Mutating a nanobody against a methyltransferase DNA-binding domain

Our starting design is a 122-residue nanobody that meets its target mainly through CDR2 and CDR3, with help from CDR1 and the framework. The target is a Microbacteriaceae protein containing a methylated-DNA-[protein]-cysteine S-methyltransferase DNA-binding domain.

Target: MDSEPEGAPDFVTAVLTVVESIPPGRVMAYGDVAAVLGTRAARAVGTVMARYGSDTAWWRVVRSGGAPPIGHEDRARVEYEREGTPLVETPTGYRVDVRTARWSGPHAGAWTDEPAGP

Starting design: DVQLVESGGGLVQPGGSLRLSCAASGFTLSRHDAGWFRQAPGKEREFIGAILRVGGMTFYAVSEKGRFTISRDNSKNTLYLQMNSLRPEDTAVYYCAAEEYYPYTLGQKVYWGQGTLVTVSS

Predicted structure:
Amino acid sequence: MDSEPEGAPDFVTAVLTVVESIPPGRVMAYGDVAAVLGTRAARAVGTVMARYGSDTAWWRVVRSGGAPPIGHEDRARVEYEREGTPLVETPTGYRVDVRTARWSGPHAGAWTDEPAGP
Amino acid sequence: DVQLVESGGGLVQPGGSLRLSCAASGFTLSRHDAGWFRQAPGKEREFIGAILRVGGMTFYAVSEKGRFTISRDNSKNTLYLQMNSLRPEDTAVYYCAAEEYYPYTLGQKVYWGQGTLVTVSS
């Protein structure tokens, strides 16, 4: 699937729709959102989030490695704690534990049973 | 009780069409991502596609060739799979599924239907 050109209204809507679909307690990297939409343009996703994302679950979109959105670390932490998003403390702050919190989107990898089995 | 029940399977000739239905009970389907899978005899379960709970955006497996369309009718709490231009290799048991995520435990639960058999043969 190839998505609309960057900045087009359909692309903006598509990005925001994917972001609103990220389950509470889960996160995606900017590149993960782009991949779901059939593009490699993670920077374009970031631009959409910066301009239009303030009323969405913006904290659920993280930088590579789980770093929270730049400049919003304290605000994002409030939301992560409210949702039970797992965090890893670091000497200079924190990051999201993406090994456990990453949402793979609607594709085949997301459709497994609960990991803690019987 | 949460249930998903597929229907609409059967015998169809190559080139034919079928619409599968997946009726959900015990929960509101539109509040979950939902999707279709199939499993041919002796093969692993294969993802066909999914529909997001937000905006009704659909996604299909890379191998999908535009022959299948997923839709949802919220008033009937039902998911559909429209299959066109069917081929013998589409013969499989077709399953619908819905996902539930648990924020604090980070658990995921996938609810599966029992399946409906589609046979494509002359």

Every structure and outcome here is computed, and none is measured. Residues are numbered sequentially along each chain, without an antibody scheme.

The binder's D33, F37, A50, A97, E99 and V110 gather around target W111. CDR2 lies against a target helix, where binder R53 hydrogen-bonds to the backbone of target S21. In CDR3, Y101 meets target P23 and W103, L106 rests against target R26, and Q108 follows the target loop from A110 to E114. We call the best design so far the template, and make each mutant from it.

1. Would E99K, G107L and K109R together make binding worse or better? Better, by prediction, and this mutant becomes the template. K99 still lies against target W111 and adds a hydrogen bond to the backbone of target A110. L107 reaches target P115, and R109 grazes target D113, while binder D33 and A50 loosen on W111. Positive charge may suit this acidic target loop, but we cannot credit any one mutation.

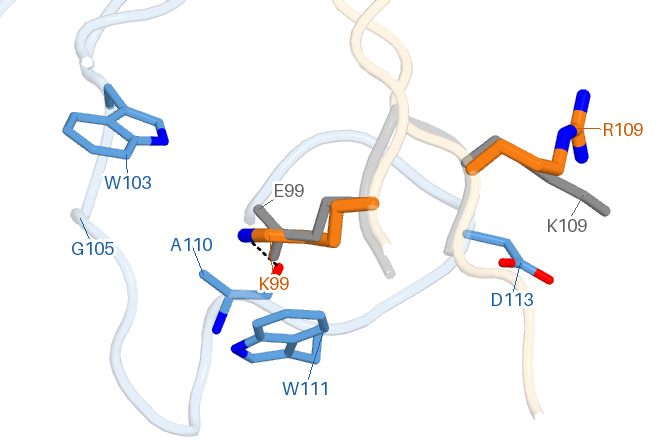
E99K and K109R, with old side chains in gray, new ones in orange, and target residues including A110, W111 and D113 in blue. Dashes in these pictures mark polar contacts in a single prediction; the text follows the consensus of the predictions, so the two can differ.

2. Do Y101F, L107V and R109Y disrupt association? Yes, the predicted association is badly disrupted. The mutant cannot be placed reliably, so we have no new contacts to read. Phenylalanine lacks the hydroxyl that probably links Y101 to target W103, and valine may fall short of target P115.

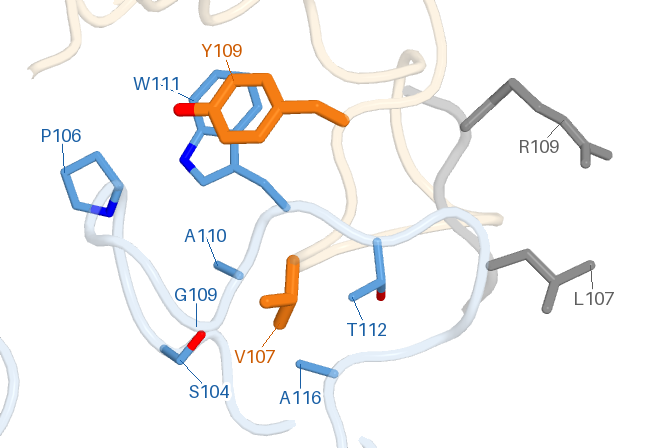
L107V and R109Y, laid onto the template's pose, with target A110, W111, T112 and A116.

3. How would you rate D33S, Y101K and P103L: helpful, harmful or neutral? Very harmful in the prediction, with no trustworthy pose. In the template, Y101 and P103 cover target P23, P24 and W103. A flexible, charged lysine seems a poor partner for those rings, though the other mutations may share the blame.

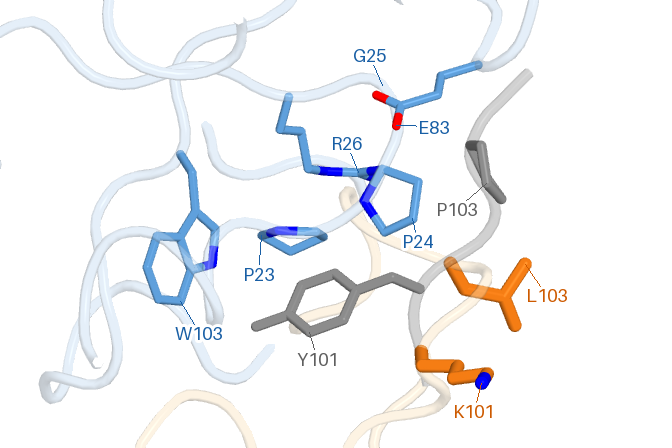
Y101K and P103L, laid onto the template's pose, with target P23, P24 and W103.

4. Do F59Y, Y101F and Y104I give the target a stronger partner? No, a far weaker one is predicted, and its placement is uncertain. F59Y brings a hydroxyl toward the nonpolar target V36 and P106, Y101F removes one near target W103, and Y104I removes the side chain that reaches the backbone of target R82. Any of these could matter.

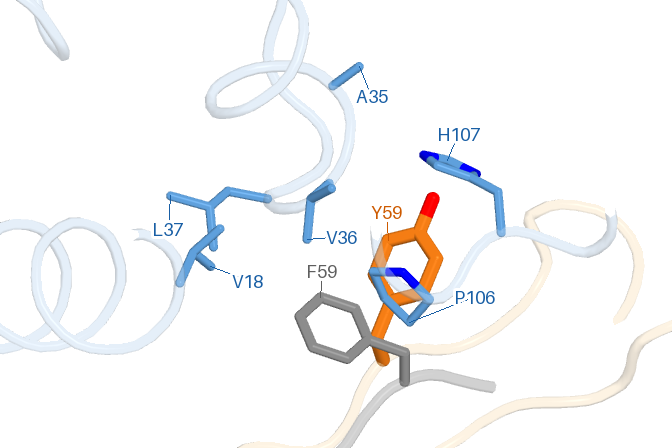
F59Y with target V36, P106 and H107.

5. We need a binder at least as good as the template, so does V110H clear that bar? No, it is predicted to fall short. Histidine stays against target W111 and T112 and hydrogen-bonds to target A110 and D113. But binder Q108 loses its bond to A110, L107 its bond to target R26, and F47 its contact with target H107. The larger side chain seems to gain at its neighbors' expense.

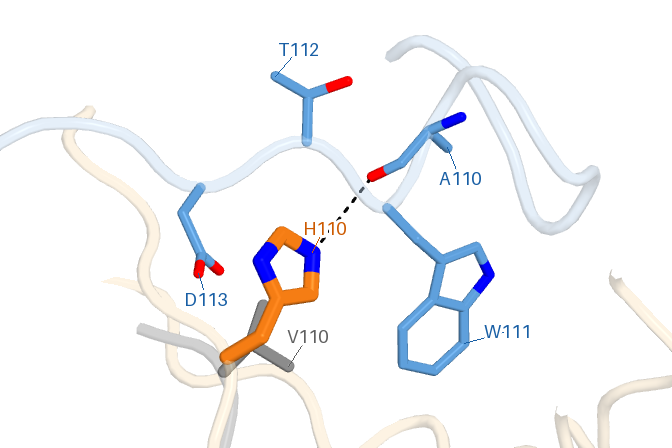
V110H with target A110, W111, T112 and D113.

6. Suppose we make Y101F, Y104G and L106G: is binding better or worse? Far worse, as modelled, and no dependable pose emerges. The glycines strip away side chains that cover target E83 and G84, and target G25, R26, P86 and T100. They may also slacken CDR3, and the Y101 hydroxyl is missing again.

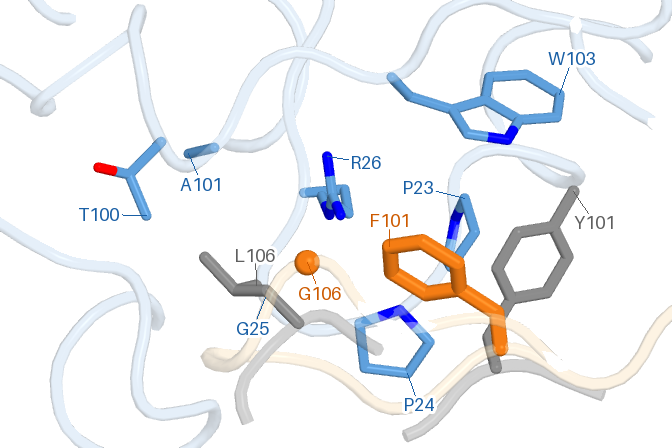
L106G and Y101F with target P23, G25, R26, T100 and W103.

7. Does Y104H disrupt association? No, predicted association is about the same, and we keep the template. Histidine stays against target E83 but gives up target G84 and the hydrogen bond to target R82, which suggests those contacts contribute little.

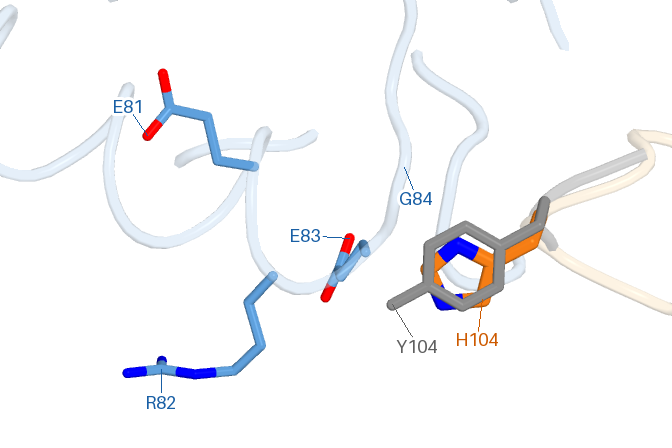
Y104H with target R82, E83 and G84.

8. Does G55N help, hurt or make no difference? It helps predicted binding and joins the template. Where glycine only brushes target T17, asparagine rests on it and forms a hydrogen bond, and binder V54 now reaches T17 too. An amide pairs well with a threonine hydroxyl, which plausibly explains the gain. Elsewhere, L107 trades its bond to target R26 for contact with target E114, and Y104 leaves target G84.

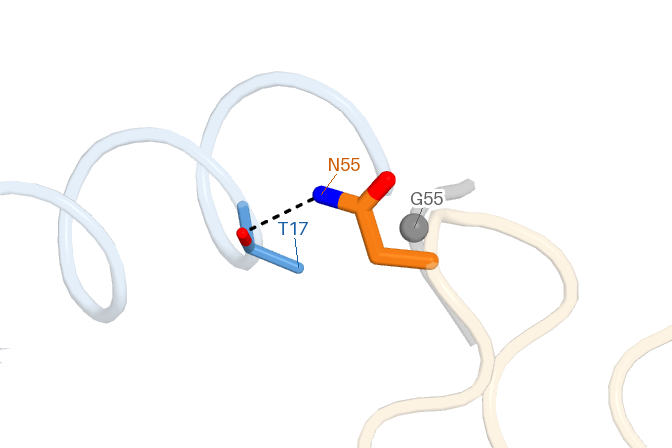
G55N with target T17.

9. Is the mutant with R53S, T58I and V110I a stronger partner? No, it is predicted to be much weaker. S53 loses arginine's hold on target S21, I110 keeps only target W111, and position 58 still makes no steady contact. The pose shifts, moving binder N55 from target T17 to S21. Perhaps R53 keeps CDR2 in register, though this mutant does not isolate it.

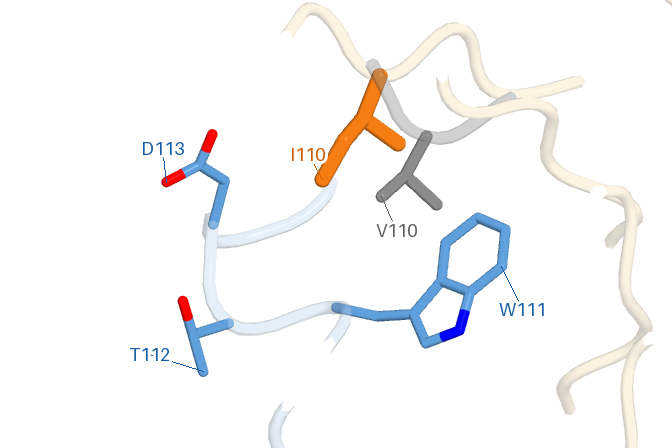
V110I with target W111, T112 and D113.

10. Does A34M at least match the template? Yes, it surpasses it in the prediction, and we carry it forward. Methionine, like alanine, only grazes target W111, so its own contacts do not explain the gain. The effect may be indirect: binder K99 gains a hydrogen bond to the backbone of target G105 and R109 settles against target D113, while L107 leaves target E114.

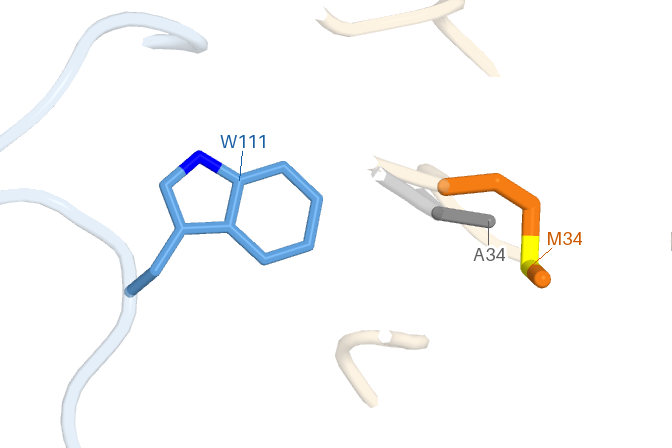
A34M with target W111.

11. Would L52G make a worse binder or a better one? Worse, by prediction. Leucine sits against target P106, which glycine hardly reaches. New contacts appear nearby, but binder F47 loses target A108 and W111, and K99 loses its bond to target G105. The leucine probably fills space that keeps this region organized.

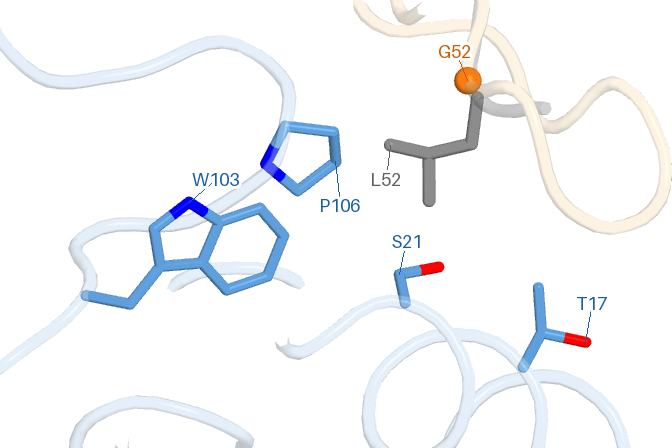
L52G with target S21, W103 and P106.

12. Is association disrupted by R53E, V54L and Q108H? Yes, severely in the prediction, leaving no credible pose. R53E reverses a charge near target E20, V54L adds bulk against the same helix, and Q108H replaces a glutamine that bonds to the backbone of target A110 and T112. We cannot separate their effects.

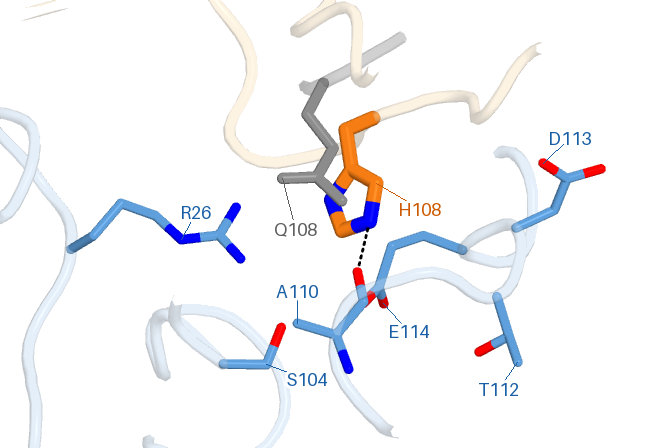
Q108H with target A110, T112 and E114.

13. How does Y104H rate on our present template: helpful, harmful or neutral? Neutral again for predicted binding, so tyrosine stays. Both rings simply lie against target E83, and either seems adequate there.

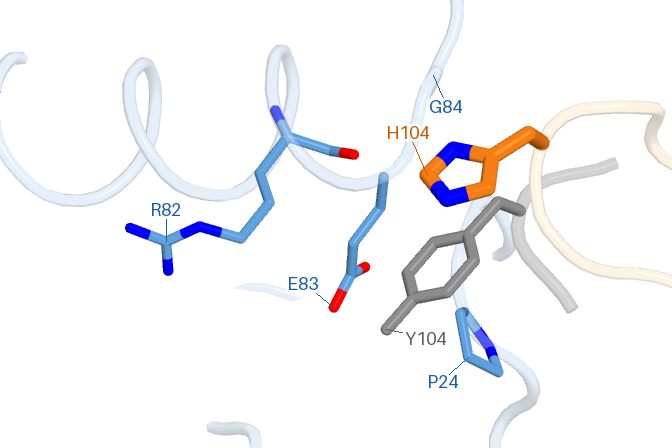
Y104H with target P24, R82, E83 and G84.

14. Do M34S, Y101I and L107G offer the target a stronger partner? No, a much weaker one is predicted. S34 still skims target W111, and G107 exchanges target P115 for a backbone bond to target R26. I101 keeps target P23 but loses both packing and hydrogen bonding with target W103. That loss is a plausible cause, but so is giving up M34.

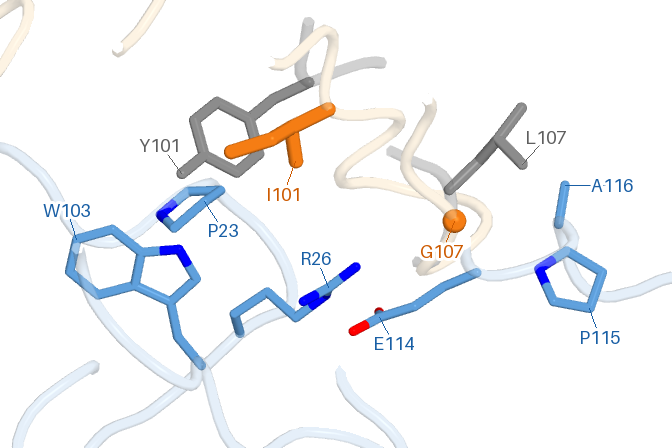
Y101I and L107G with target P23, R26, W103 and P115.

15. Does R53T meet the template's standard? No, it is predicted to fall far short, with no reliable placement. This time position 53 changes alone. Arginine lies along target S21 and bonds to its backbone, and threonine is probably too short to do the same. Losing a positive charge near target E20 may also count.

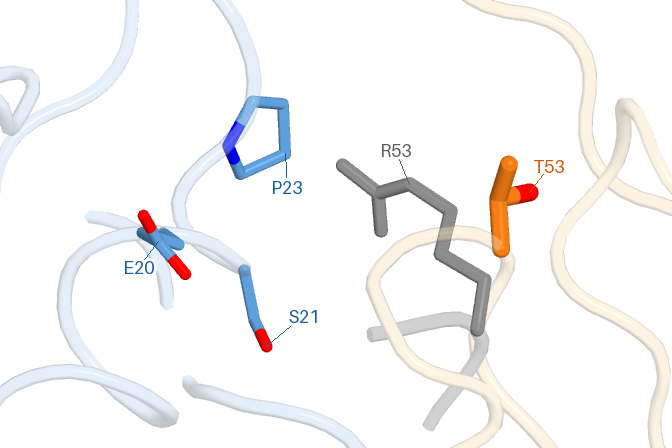
R53T with target E20, S21 and P23.

16. Would D33I, G35Y and R53L improve binding or worsen it? They greatly worsen predicted binding, and the pose is unresolved. Leucine's side chain cannot replace arginine's hydrogen bond to target S21. D33 and G35 only brush target W111, and a tyrosine in place of the glycine might crowd it.

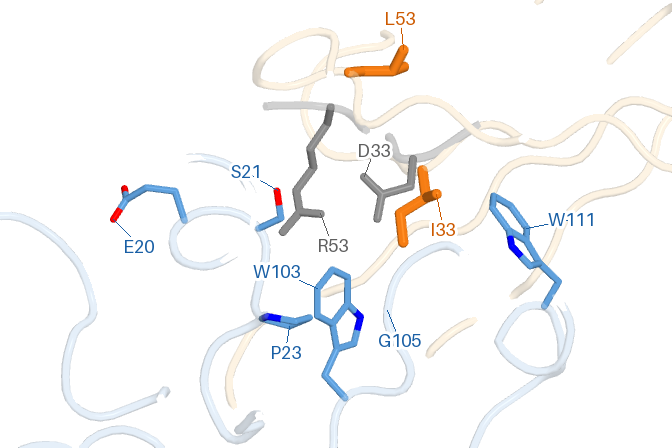
D33I and R53L, laid onto the template's pose, with target S21, W103 and W111.

17. Does A97Y disrupt association? Yes, predicted association suffers greatly, and no convincing pose remains. The small alanine lines the pocket for target W111, so a tyrosine ring probably takes the space that the tryptophan needs.

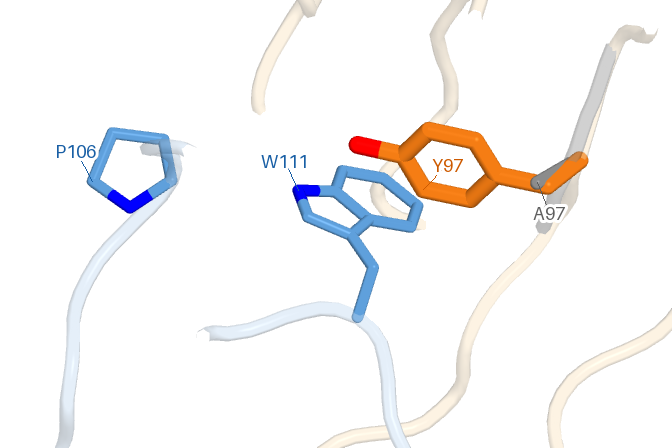
A97Y, laid onto the template's pose, with target P106 and W111.

The best design is therefore mutant 10, carrying A34M, G55N, E99K, G107L and K109R. It is predicted to bind far better than the start, with moderate confidence in its modelled interface.

Final design: DVQLVESGGGLVQPGGSLRLSCAASGFTLSRHDMGWFRQAPGKEREFIGAILRVNGMTFYAVSEKGRFTISRDNSKNTLYLQMNSLRPEDTAVYYCAAKEYYPYTLLQRVYWGQGTLVTVSS

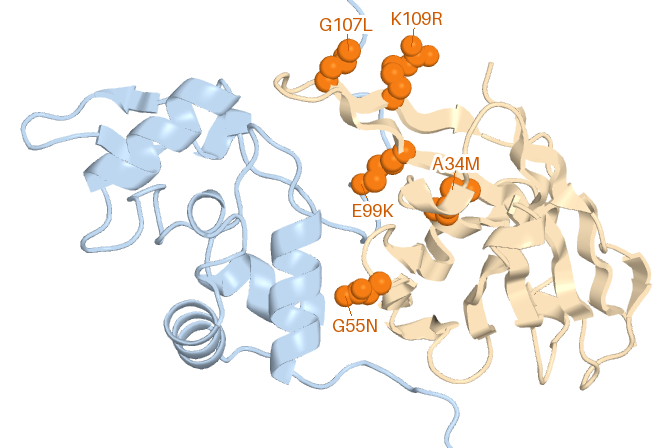
The final complex, with the target in pale blue, the binder in pale orange and the side chains that differ from the start as orange spheres.

So what does this target want? The predictions favor a pocket for target W111, lined by binder F37, F47, A50, K99, V110 and a small A97. Methionine at binder position 34 helps, perhaps indirectly. Along the surrounding target loop, they favor backbone hydrogen bonds from binder K99 and Q108, with L107 and R109 alongside, although K99, L107 and R109 are supported only as a group.

Against the target helix, they favor the binder's long, positive R53 and the amide of N55, with hydrophobic L52 and F59 covering target P106 nearby. They also favor keeping binder Y101 on target P23 and W103, and L106 on target R26, though neither is mutated alone. Binder position 104 accepts tyrosine or histidine.

What they discourage is crowding target W111 from binder position 97, putting histidine at 110, stripping the side chain from 52, or replacing the arginine at 53.